Q: An aspartate on one of the target's helices sits right against the binder's CDR2 loop, accepting hydrogen bonds from its backbone. The target is the histone H1-like protein Hc1 from Dyadobacter, and the binder is a nanobody.

Target: MVLITKFRSKHAFLACERHFLKLKNKENMARFDEVKDLILSLEGDFDKFYNKGNQAAGTRVRKGMQDLKTLAQDIRAEVQNKKNEGEK

Starting nanobody: QVQLVESGGGLVQAGGSLRLSCAASGFTSDNYIMHWYRQAPGKEREWVAAIYSGTGYTHYADSVKGRFTISRDNAKNTVYLQMNSLKPEDTAVYYCNVRLLTSSGYIESYWGQGTQVTVSS

Folding the sequences together gives this model.
């Protein structure tokens, strides 16, 4: 027997809470999920380059790191702006 | 001077399609994220889609996944939003936005003036 059965009732509660949060925050992109999804989109090219020597994938990894850099700085700026608004 | 100009809006029947364009000029960097947002009357502005300049990676709001496609033509410096299977609730002013990473490491944000999309039932 695994912990999955206890997870079922906790899952139902979390699903209800997530539905409510979706309705409340539908206009906003979840910044964590955006970062996660971008990183996951690069996983194949990381494997092809580092483990299989594919040089074109290496180029795509470098471009993906540029995209991540831009997203990271955008989030840094957003957090700073929200902190400034909170102080005022 | 960074400028974004949207076009392609109009009146269309439900189930129809439109293609929006965002012509961009004056960028000082190749590192940016282009977005589409929309705002219906009396509602808050809503994010719709994004495309990343490096890989061309795309991301969509759940409400438009499978119906809308963001794309980019690098030669024309233009971003598109192909909108299919349109619904009355897609009625809004659509705005393009760029989050531009400058050489100094700061993000600059620029908006177009918007284009109206009206979907009749």
């Amino acid at each position: 027997m695994v912990l999955i059965t206890k997870f079922r009732s906790k899952h139902a509660f979390l699903a209800c809470e997530r539905h409510f949060l979706k309705l409340k925050n539908k206009e906003n992109m979840a910044r964590f999920d955006e970062v996660k999804d971008l990183i996951l989109s690069l996983e194949g090219d990381f494997d092809k380059f580092y483990n299989k020597g594919n040089q074109a994938a290496g180029t795509r990894v470098r471009k993906g790191m540029q995209d991540l850099k831009t997203l990271a700085q955008d989030i840094r700026a957003e957090v700073q702006n929200k902190k400034n608004e909170g102080e005022k | 001077q960074v400028q974004l100009v949207e076009s392609g809006g109009g009146l269309v029947q439900a189930g129809g399609s439109l293609r929006l364009s965002c012509a961009a000029s004056g960028f000082t960097s190749d590192n940016y994220i282009m977005h589409w947002y929309r705002q219906a009357p009396g509602k808050e502005r809503e994010w719709v889609a994004a495309i990343y300049s490096g890989t061309g990676y795309t991301h969509y709001a759940d409400s438009v996944k499978g119906r809308f496609t963001i794309s980019r033509d690098n030669a024309k410096n233009t971003v598109y939003l192909q909108m299919n299977s349109l619904k009355p609730e897609d009625t809004a002013v659509y705005y393009c936005n760029v989050r531009l990473l400058t050489s100094s490491g700061y993000i600059e944000s620029y908006w177009g003036q918007g284009t109206q999309v009206t979907v009749s039932s």

What surrounds that aspartate?

A: It is Asp67, numbering each chain sequentially rather than by an antibody scheme. The helical site also holds the target's acidic Glu34, Asp37 and Asp74 and its hydrophobic Leu38 and Leu71. Every structure and outcome here is a prediction from a modeled interface, not a measurement. Each design is compared with the template, the best sequence so far.

Q: What does Y52P/Y57N do in CDR2?

A: It is predicted to be strongly deleterious, with no reliable pose. In the template, Tyr52 hydrogen-bonds to target Glu34 and rests on Asp67 and Leu71, while binder Tyr57 covers target Asp37, Leu38 and Ser41. Removing both rings probably strips away too much contact surface.

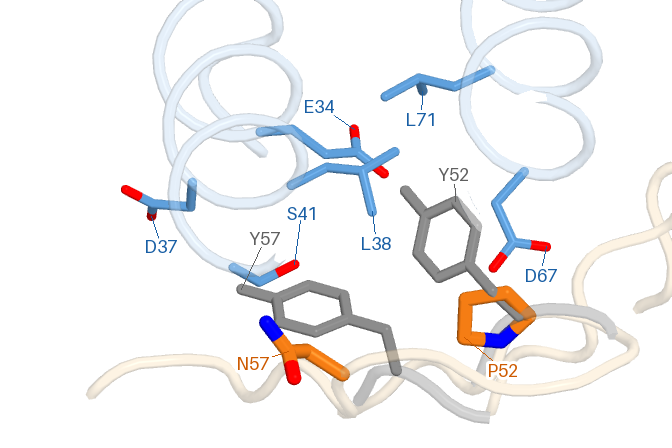
Y52P/Y57N overlaid on the template's pose near target Glu34, Leu38 and Asp67, with old side chains gray, new ones orange and target residues blue. Only one of the repeated predictions is pictured each time, with dashes for its possible hydrogen bonds; a bond that most other predictions lack is treated as absent in the text.

Q: And R99T/L101Y, in CDR3?

A: It comes out far behind in the prediction. Thr99 still touches target Asp74 but cannot replace arginine's salt bridge. Tyr101 keeps leucine's contacts with target Lys69, Thr70 and Gln73, though the binder moves. The lost charge pair is a plausible cause, as is the added bulk.

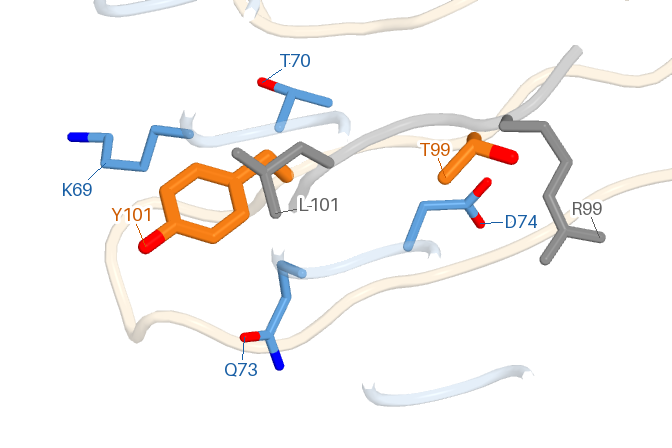
R99T/L101Y with target Lys69, Thr70, Gln73 and Asp74.

Q: How does H59N/I107K fare?

A: The prediction puts it far behind, without a dependable pose. The template's His59 lies against target Glu34, and its Ile107 against target Gln73 and Asp74. Lysine might seem suited to an acidic neighbor, but nonpolar packing may matter more there.

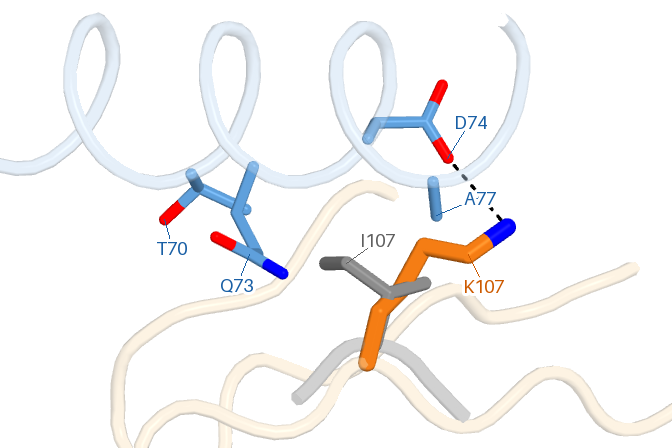
I107K beside target Gln73, Asp74 and Ala77.

Q: What about H59Y/R99H?

A: This pair is predicted to be strongly deleterious. Tyr59 stays against target Glu34, while His99 trades the salt bridge to target Asp74 for a hydrogen bond. The binder shifts, and its Thr55 leaves target Lys63. Histidine is mostly uncharged, which again suggests that position 99 benefits from a positive charge.

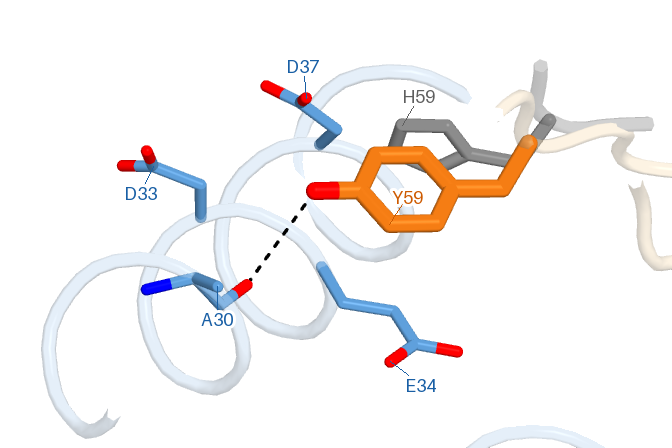
H59Y near target Asp33, Glu34 and Asp37.

Q: What happens with Y52F/S53E?

A: It comes out behind in the prediction. Phe52 keeps the ring on target Asp67 and Leu71 and adds Leu38, but lacks the hydroxyl that bonds to Glu34. Binder Glu53, like serine, only grazes target Asp67. Either the missing bond or acid near acid could be responsible.

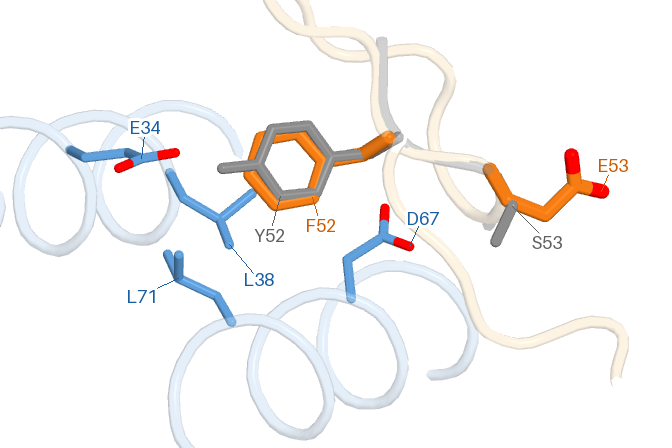
Y52F/S53E with target Glu34, Leu38, Asp67 and Leu71.

Q: N31A/S53Y/L101S changes every CDR. What is the result?

A: It is predicted to be strongly deleterious. Ala31 loses the hydrogen bond to target Gln66, and Tyr53 remains at the binder's fringe. Ser101 bonds to target Gln73 but gives up leucine's packing across Lys69, Thr70 and Gln73, probably a poor exchange.

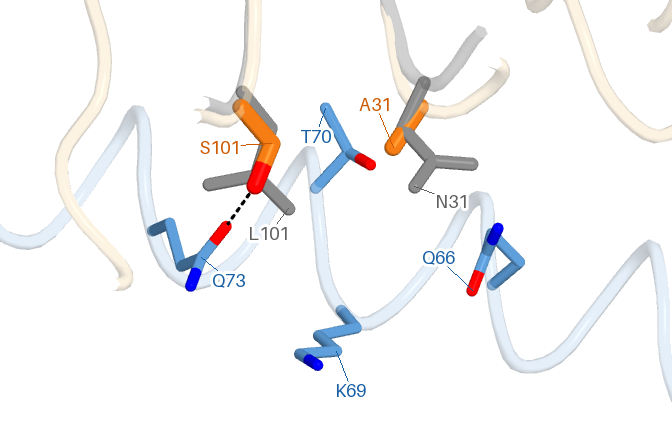
N31A/L101S with target Gln66, Lys69, Thr70 and Gln73.

Q: Where does Y57M/I107Y land?

A: Far behind in the prediction. Met57 retains target Leu38 but drops Asp37 and Ser41. Binder Tyr107 gains target Ala77 and a hydrogen bond to Asp74, yet the nanobody repositions and its Gly105 backbone loses the bond to target Gln73. Local gains can accompany losses elsewhere.

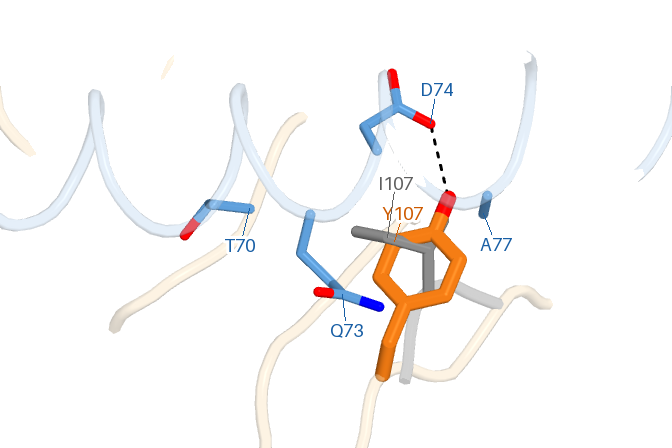
I107Y beside target Gln73, Asp74 and Ala77.

Q: And Y52Q/S53D?

A: It is predicted to be strongly deleterious, and no convincing pose emerges. Glutamine can form hydrogen bonds but lacks the flat ring that meets target Asp67 and Leu71. Binder Asp53 may also be repelled by the acidic surface.

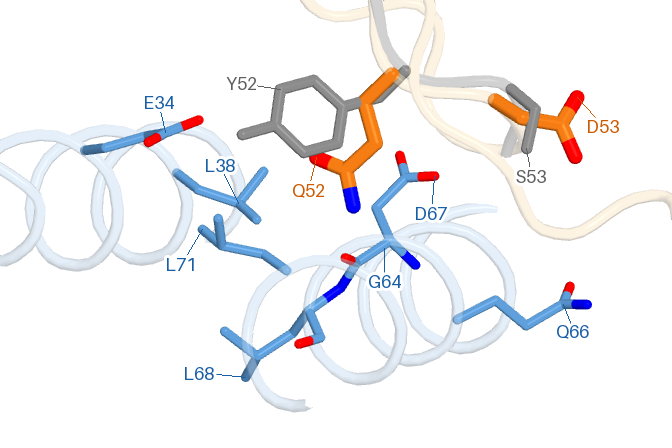
Y52Q/S53D overlaid on the template's pose near target Glu34, Asp67 and Leu71.

Q: What comes of G54A/Y57F/Y106F?

A: It comes out ahead in the prediction and becomes the template. Ala54 keeps the backbone bond to target Asp67 and adds packing against Lys63. Binder Phe57 covers the same patch as tyrosine, so that hydroxyl appears dispensable, while Phe106 remains peripheral. Elsewhere, binder Thr55 settles against target Asp67, binder His59 reaches target Asp37, and framework Asp62 forms a salt bridge with target Lys26. A snugger CDR2 may explain the gain, though no mutation is isolated.

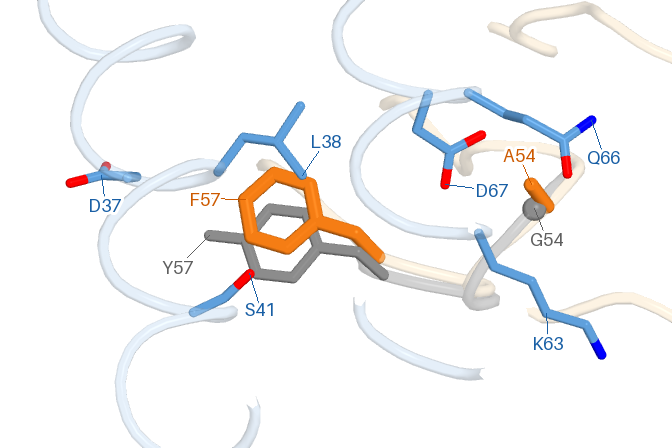
G54A/Y57F with target Asp37, Leu38, Ser41, Lys63 and Asp67.

Q: How does I33L/Y52H/F106P compare?

A: It falls far behind in the prediction, with no trustworthy pose. Leucine reshapes the CDR1 side chain that meets target Thr70 and Leu71, histidine shortens the reach toward target Glu34, and proline constrains CDR3. Any of these could disturb the fit.

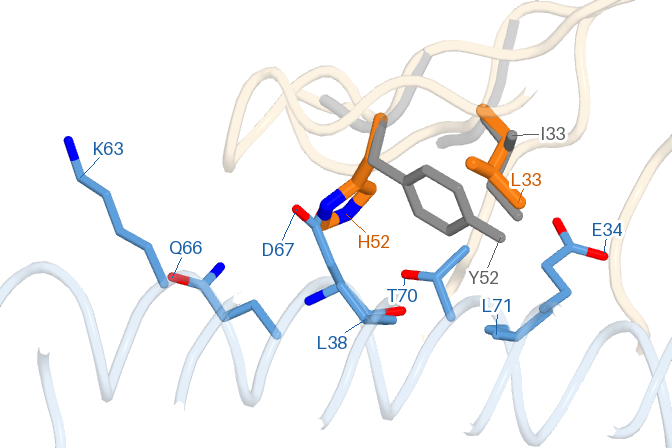
I33L/Y52H overlaid on the template's pose near target Glu34, Thr70 and Leu71.

Q: What about Y52V/F57I/R99G?

A: It is predicted to be strongly deleterious and cannot be placed reliably. The CDR2 rings and the arginine that pairs with target Asp74 disappear together, presumably leaving too little to anchor either loop.

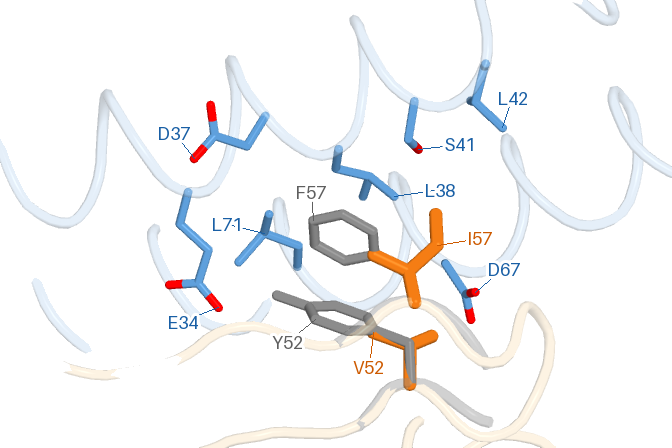
Y52V/F57I overlaid on the template's pose near target Glu34, Leu38 and Leu71.

Q: And N31H/I33K/G56Y?

A: The prediction places it far behind. Lys33 exchanges packing on target Thr70 and Leu71 for salt bridges with Glu34 and Asp74, but also approaches the target's positive Arg31. Binder His31 touches target Gln66 without the former hydrogen bond, Tyr56 of the binder makes little contact, and the bridge to target Lys26 disappears. Enclosing a charge near another like it may cost more than the new bridges repay.

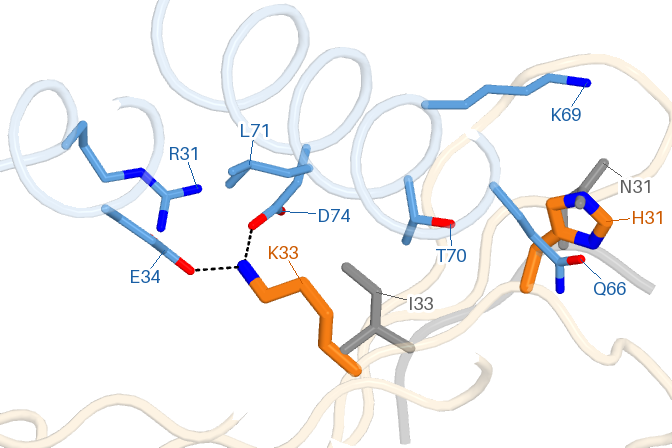
N31H/I33K with target Arg31, Glu34, Gln66 and Asp74.

Q: What does T55Q/I107M do?

A: It is predicted to be beneficial, and both mutations join the template. Gln55 gives up threonine's side-chain hydrogen bond to target Asp67, keeps the backbone one, and stretches along Arg60, Lys63 and Gly64. Binder Met107 holds target Gln73 and Asp74 and extends to Ala77. The backbones of binder Gly56 and Phe57 now bond to target Asp67 too. Longer, flexible side chains seem to fit these helical surfaces, though their separate contributions are unknown.

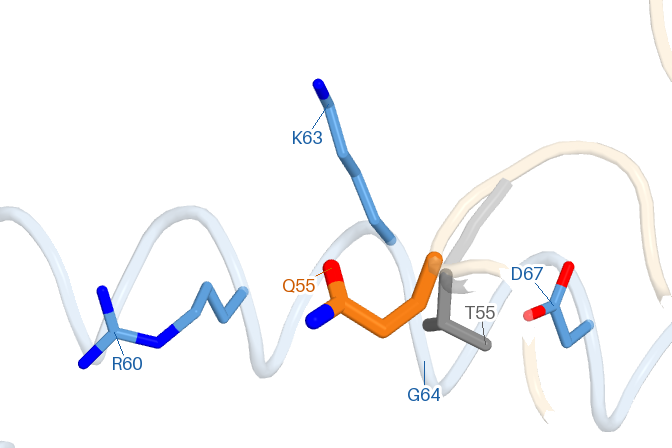
T55Q with target Arg60, Lys63, Gly64 and Asp67.

Q: How does S53R/L101T/M107L fare?

A: It comes out behind in the prediction. Arg53 forms no salt bridge with nearby target Asp67. Binder Thr101 loses target Lys69 and Thr70, while binder Leu107 and Gly105 both let go of target Gln73. Thinner CDR3 contact is a likely explanation.

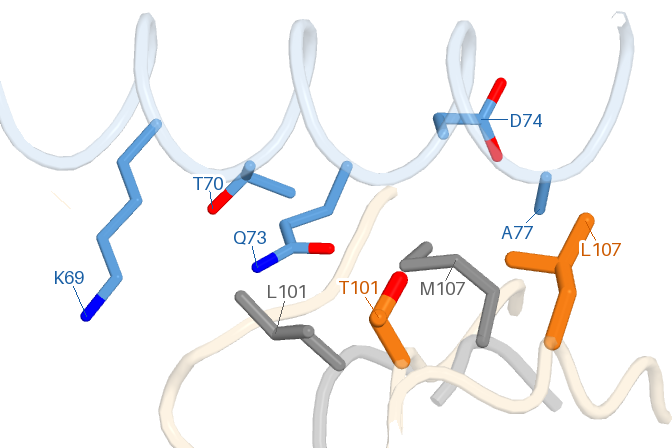
L101T/M107L with target Lys69, Thr70, Gln73 and Ala77.

Q: A54G/Q55T/F57Y restores the starting CDR2. What follows?

A: The reversal is predicted to be deleterious. Gly54 loses packing on target Lys63 and Gln66. Binder Thr55 regains its side-chain bond to target Asp67 but leaves Arg60 and Gly64, and the backbone bonds from binder positions 56 and 57 vanish. Since CDR3 is unchanged, this supports the CDR2 mutations as a group.

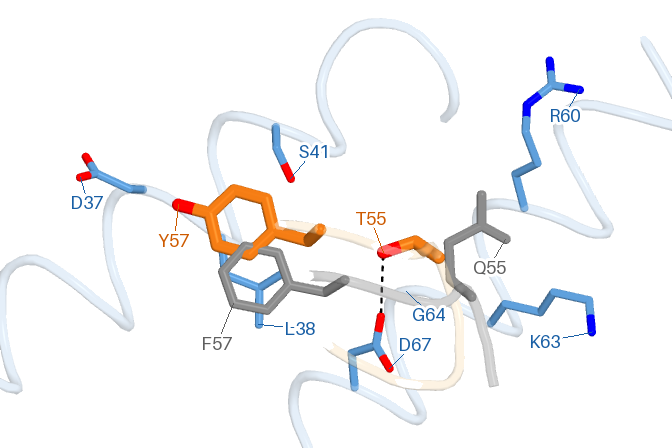
Q55T/F57Y with target Leu38, Arg60, Gly64 and Asp67.

Q: And Y32N/Y52F?

A: It ends up behind in the prediction. Binder position 32 only brushes target Thr70 either way. Phe52 keeps its packing but loses the bond to target Glu34, and the bridge to target Lys26 also goes. Both Y52F designs point to a useful hydroxyl, although each carries another mutation.

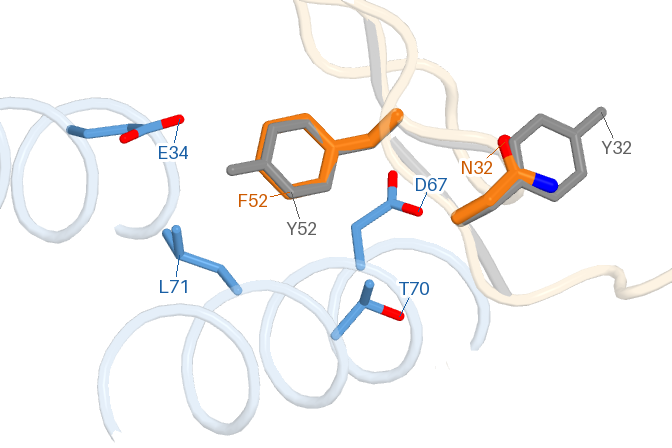
Y32N/Y52F with target Glu34, Asp67, Thr70 and Leu71.

Q: What happens with S53N/Q55S/M107V?

A: It is predicted to be strongly deleterious. Asn53 stays marginal. Ser55 bonds to target Asp67 but falls short of Arg60 and Gly64, and binder Val107 misses target Ala77. As with threonine at 55, the backbone bonds from binder positions 56 and 57 are absent, so a short hydroxyl side chain may compete with them for the aspartate.

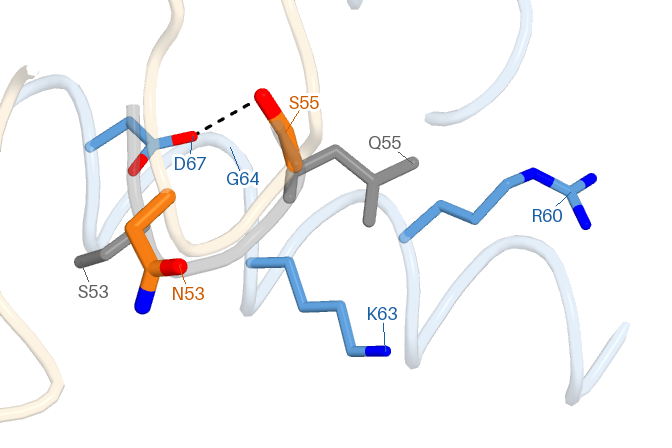
S53N/Q55S with target Arg60, Lys63, Gly64 and Asp67.

Q: Where does N31S/I33V/F57I land?

A: Far behind in the prediction. Ser31 preserves the bond to target Gln66, but binder Val33 scarcely reaches target Thr70, and binder Ile57 retains only target Leu38. New bonds from binder Asp30 to target Gln66 apparently cannot offset the smaller hydrophobic side chains.

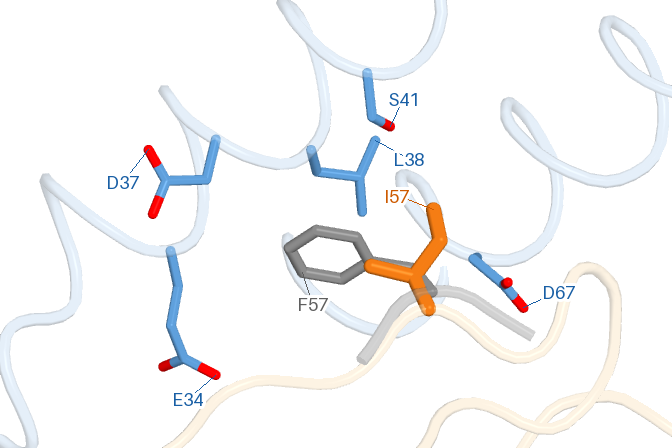
F57I with target Asp37, Leu38, Ser41 and Asp67.

Q: What about N31L/F57T/L101E?

A: It is predicted to be strongly deleterious. Leu31 touches target Gln66 without a hydrogen bond, binder Thr57 keeps only target Leu38, and binder Glu101 swaps broad packing for a salt bridge with target Lys69. The nanobody moves, bringing framework Trp47 onto target Asn28 and Met29. A new charge pair again seems insufficient to cover the losses.

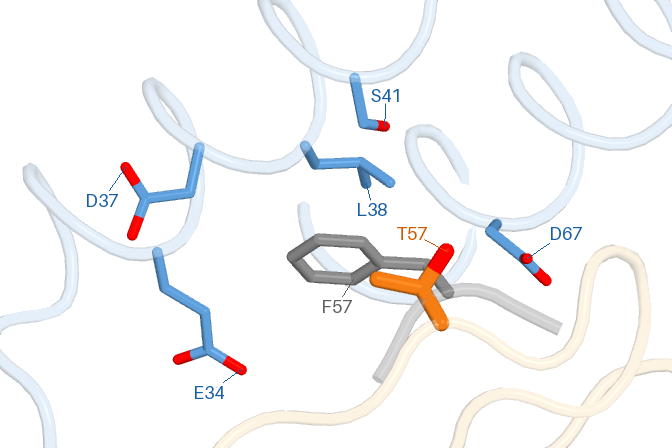
F57T with target Asp37, Leu38, Ser41 and Asp67.

Q: Which design is best overall?

A: The one carrying G54A/T55Q/Y57F/Y106F/I107M. It comes out ahead of the start in the prediction, with a confidently modeled interface.

Its sequence: QVQLVESGGGLVQAGGSLRLSCAASGFTSDNYIMHWYRQAPGKEREWVAAIYSAQGFTHYADSVKGRFTISRDNAKNTVYLQMNSLKPEDTAVYYCNVRLLTSSGFMESYWGQGTQVTVSS

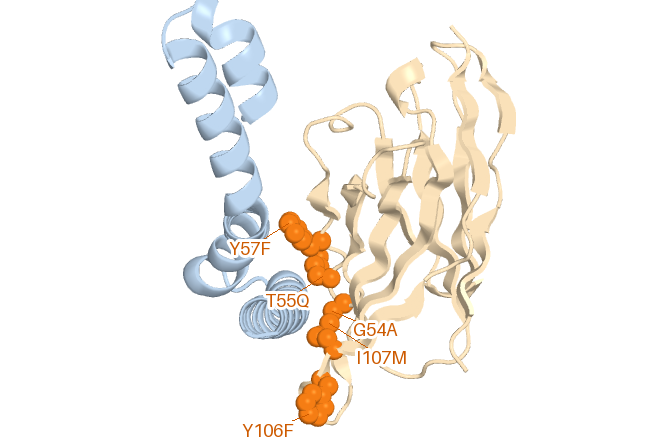
The final complex, with the target pale blue, the binder pale orange and side chains that differ from the start as orange spheres.

Q: So what does this target want from a binder?

A: The predictions favor a CDR2 whose backbone, from 54 through 57, hydrogen-bonds to target Asp67, with small Ala54 and long, neutral Gln55 lying along the helix. They favor tyrosine at binder position 52, offering a ring and a hydroxyl for target Glu34, and an aromatic ring at 57 over target Leu38. In CDR3 they prefer Arg99 paired with target Asp74, alongside nonpolar Leu101 and Met107 with enough reach to span a helical turn. In CDR1 they retain Ile33 for packing and Asn31 for its bond to target Gln66.

Because the mutations come in groups, these preferences are inferences. The predictions disfavor designs that remove the CDR2 rings, neutralize position 99, shorten the packing side chains or replace them with charges, even where a new salt bridge forms.